# Designing a minibinder for flagellar protein FliT

The target is flagellar protein FliT from an Armatimonadota bacterium.

Target sequence: MKTKLHALHMRLAELNHEMERTQIRAHHLESRLEDARLAALFGEESGETQVLQPQLDEVRHRLEGQQALIASIKNSQWRTRIHYLLLRQRERREQQNGDDPA

Starting binder: DDEELIDEIIELAEEMFSIKVELVKVASGWPDPERGEKMRAHIRAQFQENLEDLEAVAADVAEDGGSDAAAILLAALRAARR

Co-folded model of the target and the binder:
């Protein structure tokens, strides 16, 4: 039987994989943009910088969203574990005191 | 068993601080410093709430068992929270 923690773990793994692809694309765009800026310094101006910068901005914005979602999922995992710990402590107290809700 | 509960609280605390440090570091790499600071503040507030919950569990364990280990852990958690 799947637990909530397993589902969150699987979702986190998927999102990390997607983020890795986004990081690779950002690195690629950064490299191309650097080359375009160098070409412009030597008078070899093209329109490439004007095309690449919006693409890089979009990819960076997407990366920030992925990082925020990863943070949210990690907090959900941790809160699930603390909630489980609280339930175990309550159950342990009831056994010690002979409190049986049945 | 108090030792098992105390060990789990310690594990959760260590994991929480490790995750917080990682996420703050990632947000520090964001190109817009204002957005990065807002995200770092959000992460810190979120994990301050988590620390308060963990402190509450530690206090409950210390009260129940009268354990020196739980009391020491509680004091450490309160110091970390400020």
């Amino acid at each position: 039987m799947k637990t909530k923690l397993h589902a969150l773990h699987m979702r986190l793994a998927e999102l990390n994989h997607e983020m890795e692809r986004t990081q690779i694309r950002a690195h690629h765009l950064e490299s191309r943009l650097e080359d375009a800026r160098l070409a412009a310094l030597f008078g070899e101006e093209s329109g490439e910088t004007q095309v690449l910068q919006p693409q890089l901005d979009e990819v960076r914005h997407r990366l920030e969203g992925q990082q925020a979602l990863i943070a949210s999922i990690k907090n959900s995992q941790w809160r699930t574990r603390i909630h489980y710990l609280l339930l175990r402590q309550r159950e342990r107290r009831e056994q010690q005191n002979g409190d049986d809700p049945a | 068993d108090d030792e098992e509960l105390i060990d789990e609280i310690i594990e959760l605390a260590e994991e929480m601080f490790s995750i917080k440090v990682e996420l703050v570091k990632v947000a520090s790499g964001w190109p817009d410093p204002e957005r990065g600071e807002k995200m770092r503040a959000h992460i810190r507030a979120q994990f301050q709430e988590n620390l308060e919950d963990l402190e509450a569990v530690a206090a409950d364990v210390a009260e129940d068992g009268g354990s020196d280990a739980a009391a020491i852990l509680l004091a450490a958690l309160r110091a970390a929270r400020r």

All structures and outcomes here are computed predictions, not experimental measurements.

## Contacts along the target helix

Q: Binder V61 packs against target Q89. What does V to L at position 61 do?

A: It is expected to help greatly, and this design becomes the parent sequence. L61 still meets Q89, perhaps fitting better with its longer reach. Elsewhere, the binder gains packing on target R88 and I82 and loses some on W78.

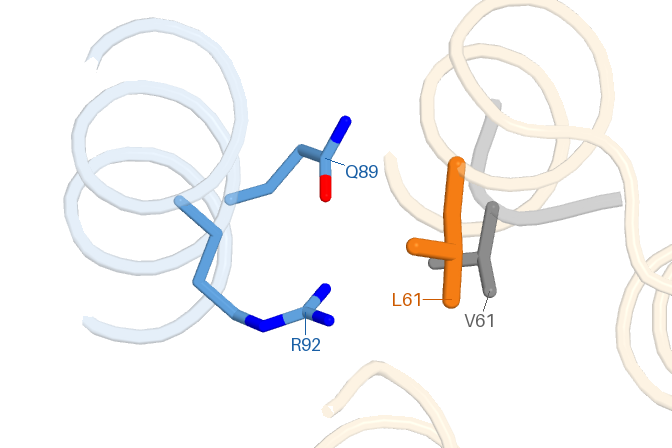
V to L at position 61 near target Q89 and R92, with the old side chain gray, the new one orange and target residues blue. The close-ups each come from a single predicted structure, whose polar contacts are dashed; some don't hold up in repeat predictions, and the text doesn't count them.

Q: Binder I19 rests on target K74 and W78. What about I to L at position 19?

A: The binder is less likely to bind, by the model. L19 touches only K74, so isoleucine's branching may suit W78 better, although binder L12 regains contact with that ring.

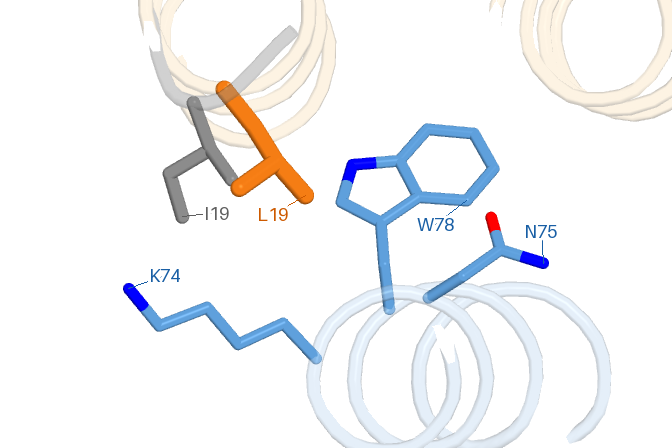
I to L at position 19, with target K74, N75 and W78.

Q: Binder S18 has no steady partner, R35 forms a salt bridge with target E64, and Q46 touches target N75. What follows from S to A at position 18, R to L at 35 and Q to D at 46?

A: Together they are expected to hurt badly, and the binder cannot be placed reliably. Losing the salt bridge is one possible cause.

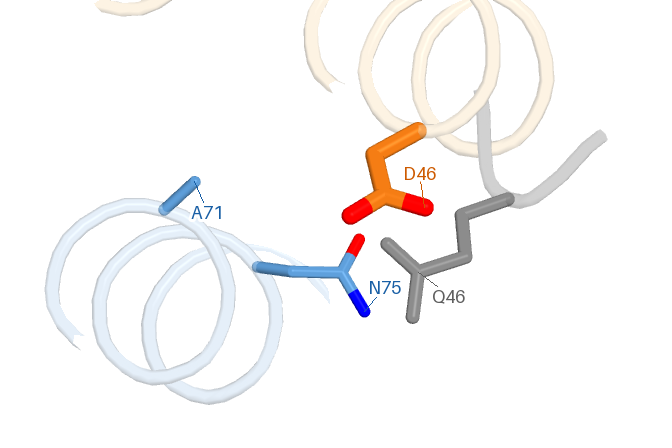
Q to D at position 46, with target A71 and N75.

Q: Binder E4 and E15 pair with target R88 and R81, while L23 covers target A71. How do E to K at position 4, E to K at 15 and L to I at 23 fare?

A: Binding becomes far less likely, by the model. I23 keeps its contact, but K4 only grazes R88 and K15 brings positive charge beside R81. The charge reversals are the likelier culprits.

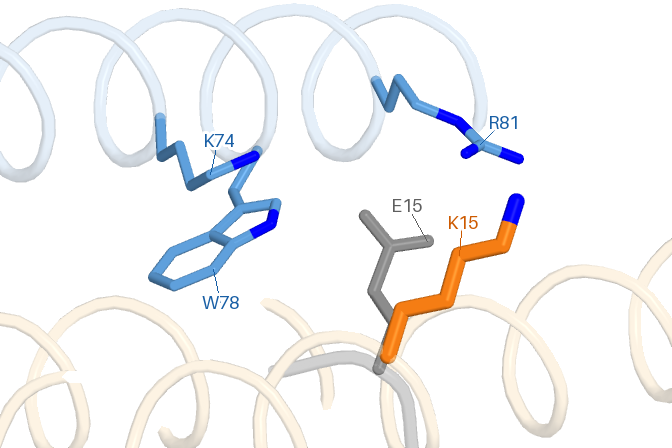
E to K at position 15, with target K74, W78 and R81.

Q: Binder E8 packs on target L85 and pairs with R88. What does E to R at position 8 do?

A: This change is expected to hurt severely. R8 finds no lasting partner, which suggests that an acid is needed opposite the positive R88.

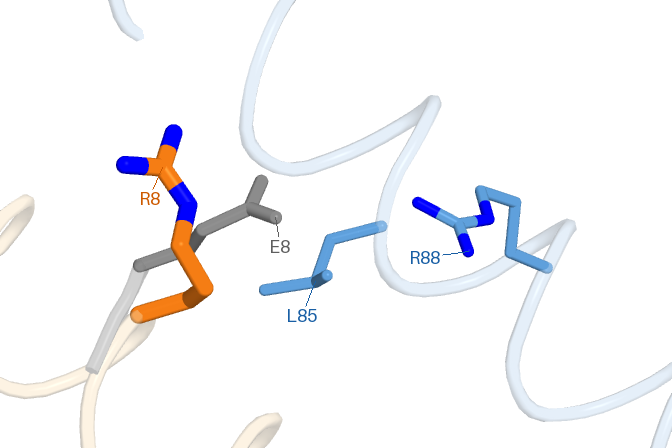
E to R at position 8, with target L85 and R88.

Q: Binder R35 bridges to target E64. What happens with R to Y at position 35?

A: The model makes binding much less likely and gives no dependable pose. Tyrosine is uncharged, so the lost pairing with E64 probably matters.

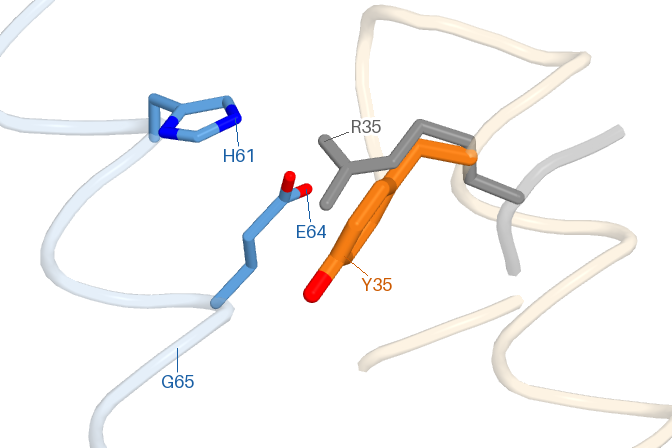
R to Y at position 35, with target H61, E64 and G65.

Q: Binder R35, M39 and Q46 contact target E64, A68 and N75, respectively. What about R to A at position 35, M to K at 39 and Q to N at 46?

A: A large loss is expected, and the binding mode is uncertain. Removing R35 again may suffice, though lysine could also sit poorly against nonpolar A68.

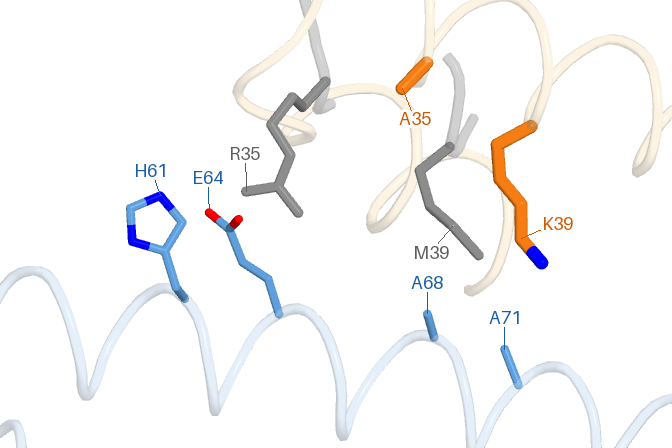
M to K at position 39 and R to A at 35, with target H61, E64, A68 and A71.

Q: Binder D2 brushes target R92, M39 packs on target A68, and N50 hydrogen-bonds to target N75 while touching W78 and I82. What comes of D to E at position 2, M to S at 39 and N to D at 50?

A: The set is expected to hurt greatly, and no convincing complex emerges. Serine may be too small to cover A68, and aspartate cannot donate hydrogen bonds as asparagine does, but neither is tested alone.

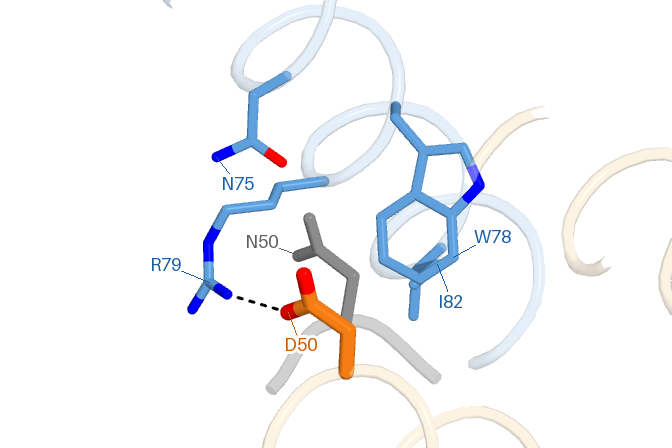
N to D at position 50, with target N75, W78, R79 and I82.

## The binder's tip and helix faces

Q: Binder D1 forms a salt bridge with target R92. What does D to N at position 1 do?

A: Binding is about equally likely, by the model, so the parent sequence stays. N1 hardly reaches R92, suggesting that this terminal bridge contributes little.

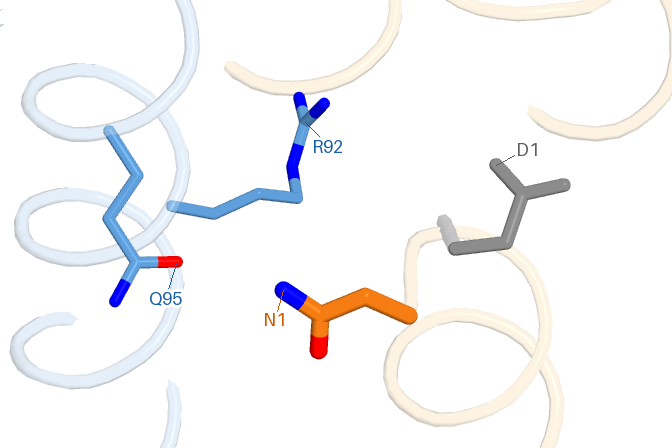
D to N at position 1, with target R92 and Q95.

Q: Binder E4 pairs with target R88, I19 lies on target K74 and W78, and L54 touches target I82. How do E to Q at position 4, I to K at 19 and L to Q at 54 fare?

A: They are expected to do serious harm, leaving the pose unresolved. Polar side chains at 19 and 54 plausibly spoil the hydrophobic packing.

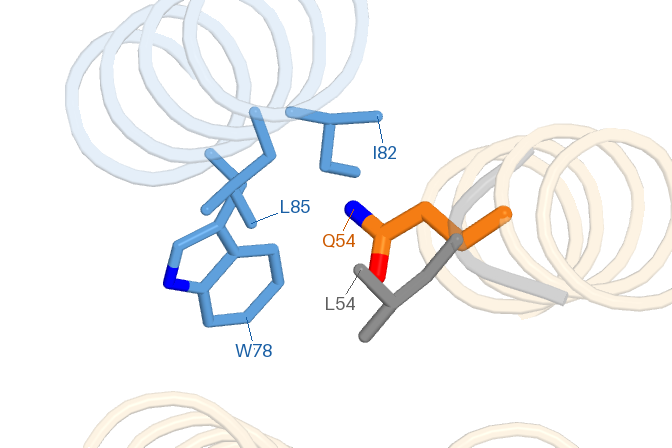
L to Q at position 54, laid onto the parent sequence's pose, with target W78, I82 and L85.

Q: Binder P31 skims target R60 and E64, Q46 touches target N75, and V57 packs on target L85 and L86. What about P to K at position 31, Q to N at 46 and V to I at 57?

A: The combination is expected to help, and all three changes enter the parent sequence. K31 makes a backbone hydrogen bond to E64, despite lying near positive R60. N46 keeps its contact, and the larger I57 also reaches target Q89. Fuller packing may contribute, but the credit cannot be divided.

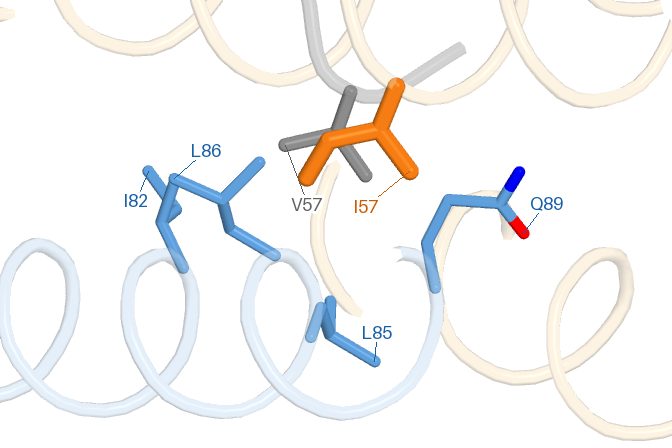
V to I at position 57, with target I82, L85, L86 and Q89.

Q: Binder D1 now has no steady target contact. What does D to S at position 1 do?

A: No real difference is expected, and the change is not kept. S1 also stays clear of the target.

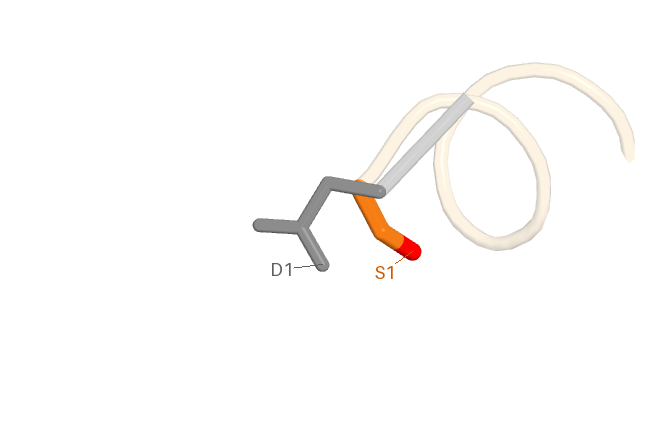
D to S at position 1, with no target residue close enough to draw.

## The loop and the central patch

Q: Binder E14 has no stable partner, W30 packs on target E64 and A68 and hydrogen-bonds to Q67, and M39 also covers A68. What follows from E to D at position 14, W to S at 30 and M to N at 39?

A: The design is far less likely to bind, by the model. S30 hydrogen-bonds to E64, but D14 and N39 make no steady contact. Stripping the bulky cover from A68 is a likely cause.

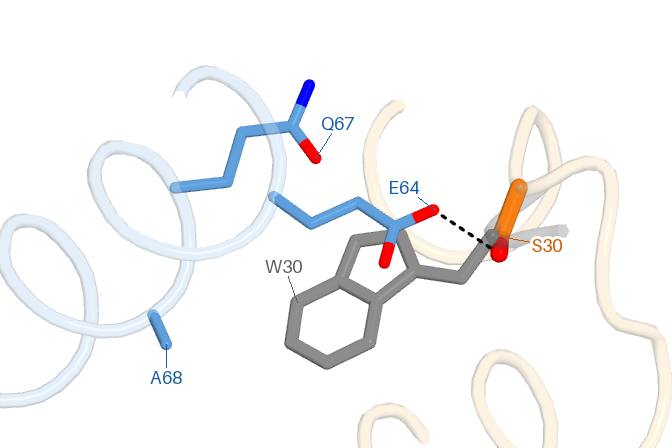
W to S at position 30, with target E64, Q67 and A68.

Q: Binder N50 hydrogen-bonds to target N75 and R79 and touches I82. What about N to I at position 50?

A: It is expected to hurt a great deal. I50 packs on target W78, R79 and I82, but the hydrogen bonds vanish, as does binder D53's salt bridge to R79. Extra packing apparently cannot replace this polar network.

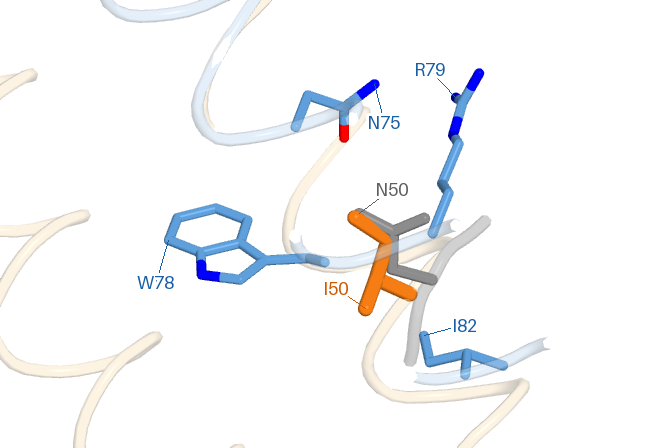
N to I at position 50, with target N75, W78, R79 and I82.

## Around the target's arginines and glutamines

Q: Binder L5 packs on target R88 and Q89, while E11 and Q48 lack steady contacts. How do L to D at position 5, E to R at 11 and Q to L at 48 fare?

A: The model rates binding as less likely. D5 touches target L85 and pairs with R88 and R92, but binder E8 switches from R88 to target R81. L48 has no steady partner, and R11 sits near R81, where repulsion may offset any gain.

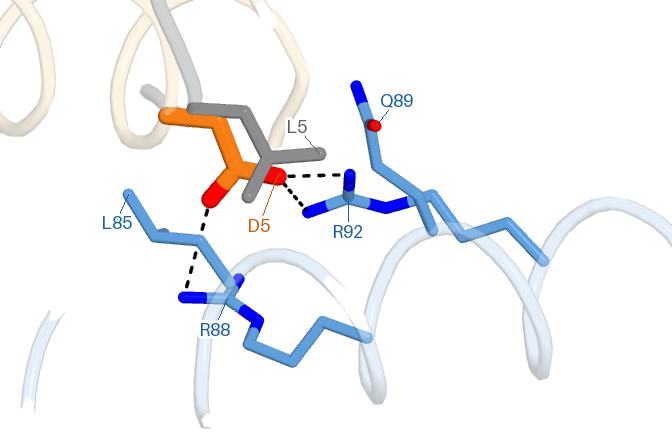
L to D at position 5, with target L85, R88, Q89 and R92.

Q: Binder L12 packs on target W78 and R81, K31 bonds through the backbone to target E64, and D64 engages target Q89, R92 and R93. What about L to I at position 12, K to P at 31 and D to E at 64?

A: These changes are expected to hurt. Binder E64 keeps the same partners, I12 trades W78 for target I82 and L85, and P31 packs on target R60 and E64 without the hydrogen bond. Either lost contact could be responsible.

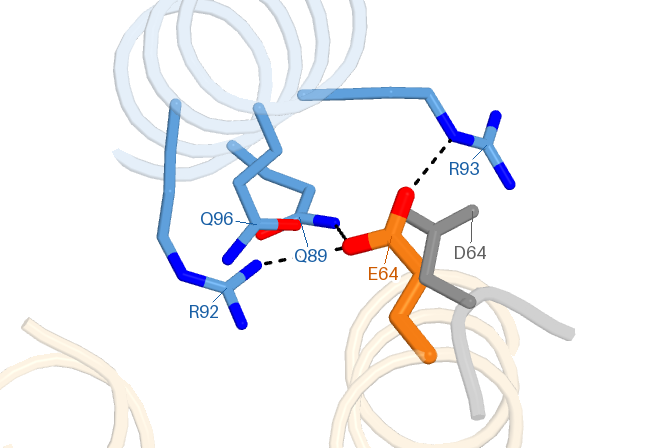
D to E at position 64, with target Q89, R92, R93 and Q96.

Q: Binder V26 touches target Q67. What does V to N at position 26 do?

A: The predicted chance of binding barely moves, and the parent sequence stands. N26 also packs on Q67, so this site seems to tolerate polarity.

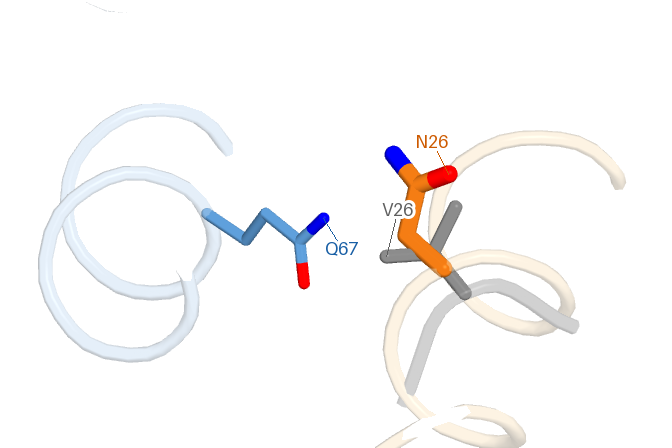
V to N at position 26, with target Q67.

Q: Binder E4 pairs with target R88. What happens with E to D at position 4?

A: It is expected neither to help nor to hurt, and is not adopted. The shorter D4 scarcely reaches R88, but binder E8 remains to pair with it.

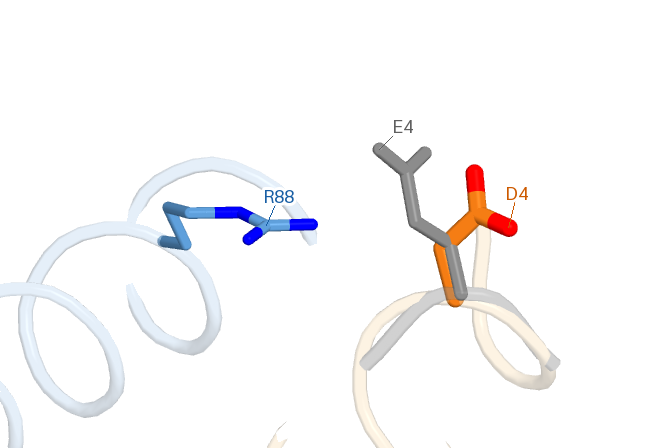
E to D at position 4, with target R88.

## What FliT wants from a binder

The best design comes from step 11 and carries K31, N46, I57 and L61. By the model, it is far more likely to bind than the starting binder.

Final binder: DDEELIDEIIELAEEMFSIKVELVKVASGWKDPERGEKMRAHIRANFQENLEDLEAIAADLAEDGGSDAAAILLAALRAARR

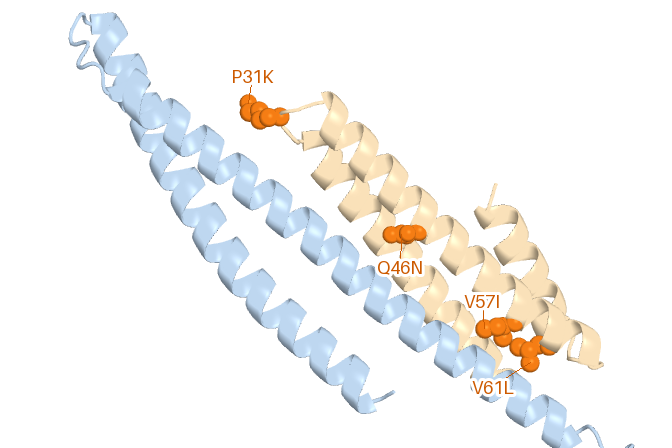
The final complex, with the target pale blue, the binder pale orange and side chains that differ from the start as orange spheres.

The predictions favor a binder that matches charge along the target helix, with acids at binder positions 8 and 15 facing target R88 and R81, and arginine at 35 facing target E64. Binder D53, D60 and D64 also pair with target arginines, though their individual worth is untested.

Between the charges, the predictions favor hydrophobic packing: leucine at binder position 61 against target Q89, and isoleucine at 19 against target W78. Changes made in groups tentatively support binder L12, L54 and I57 along target W78 to L86, and bulky W30 and M39 over target A68. Binder position 50 appears to need a hydrogen-bonding side chain such as asparagine.

Binder positions 1, 4 and 26 tolerate the single changes tried. Avoid positive residues opposite target R81 and R88, removing binder R35, shrinking the cover over target A68, and trading the hydrogen bonds at binder position 50 for nonpolar bulk.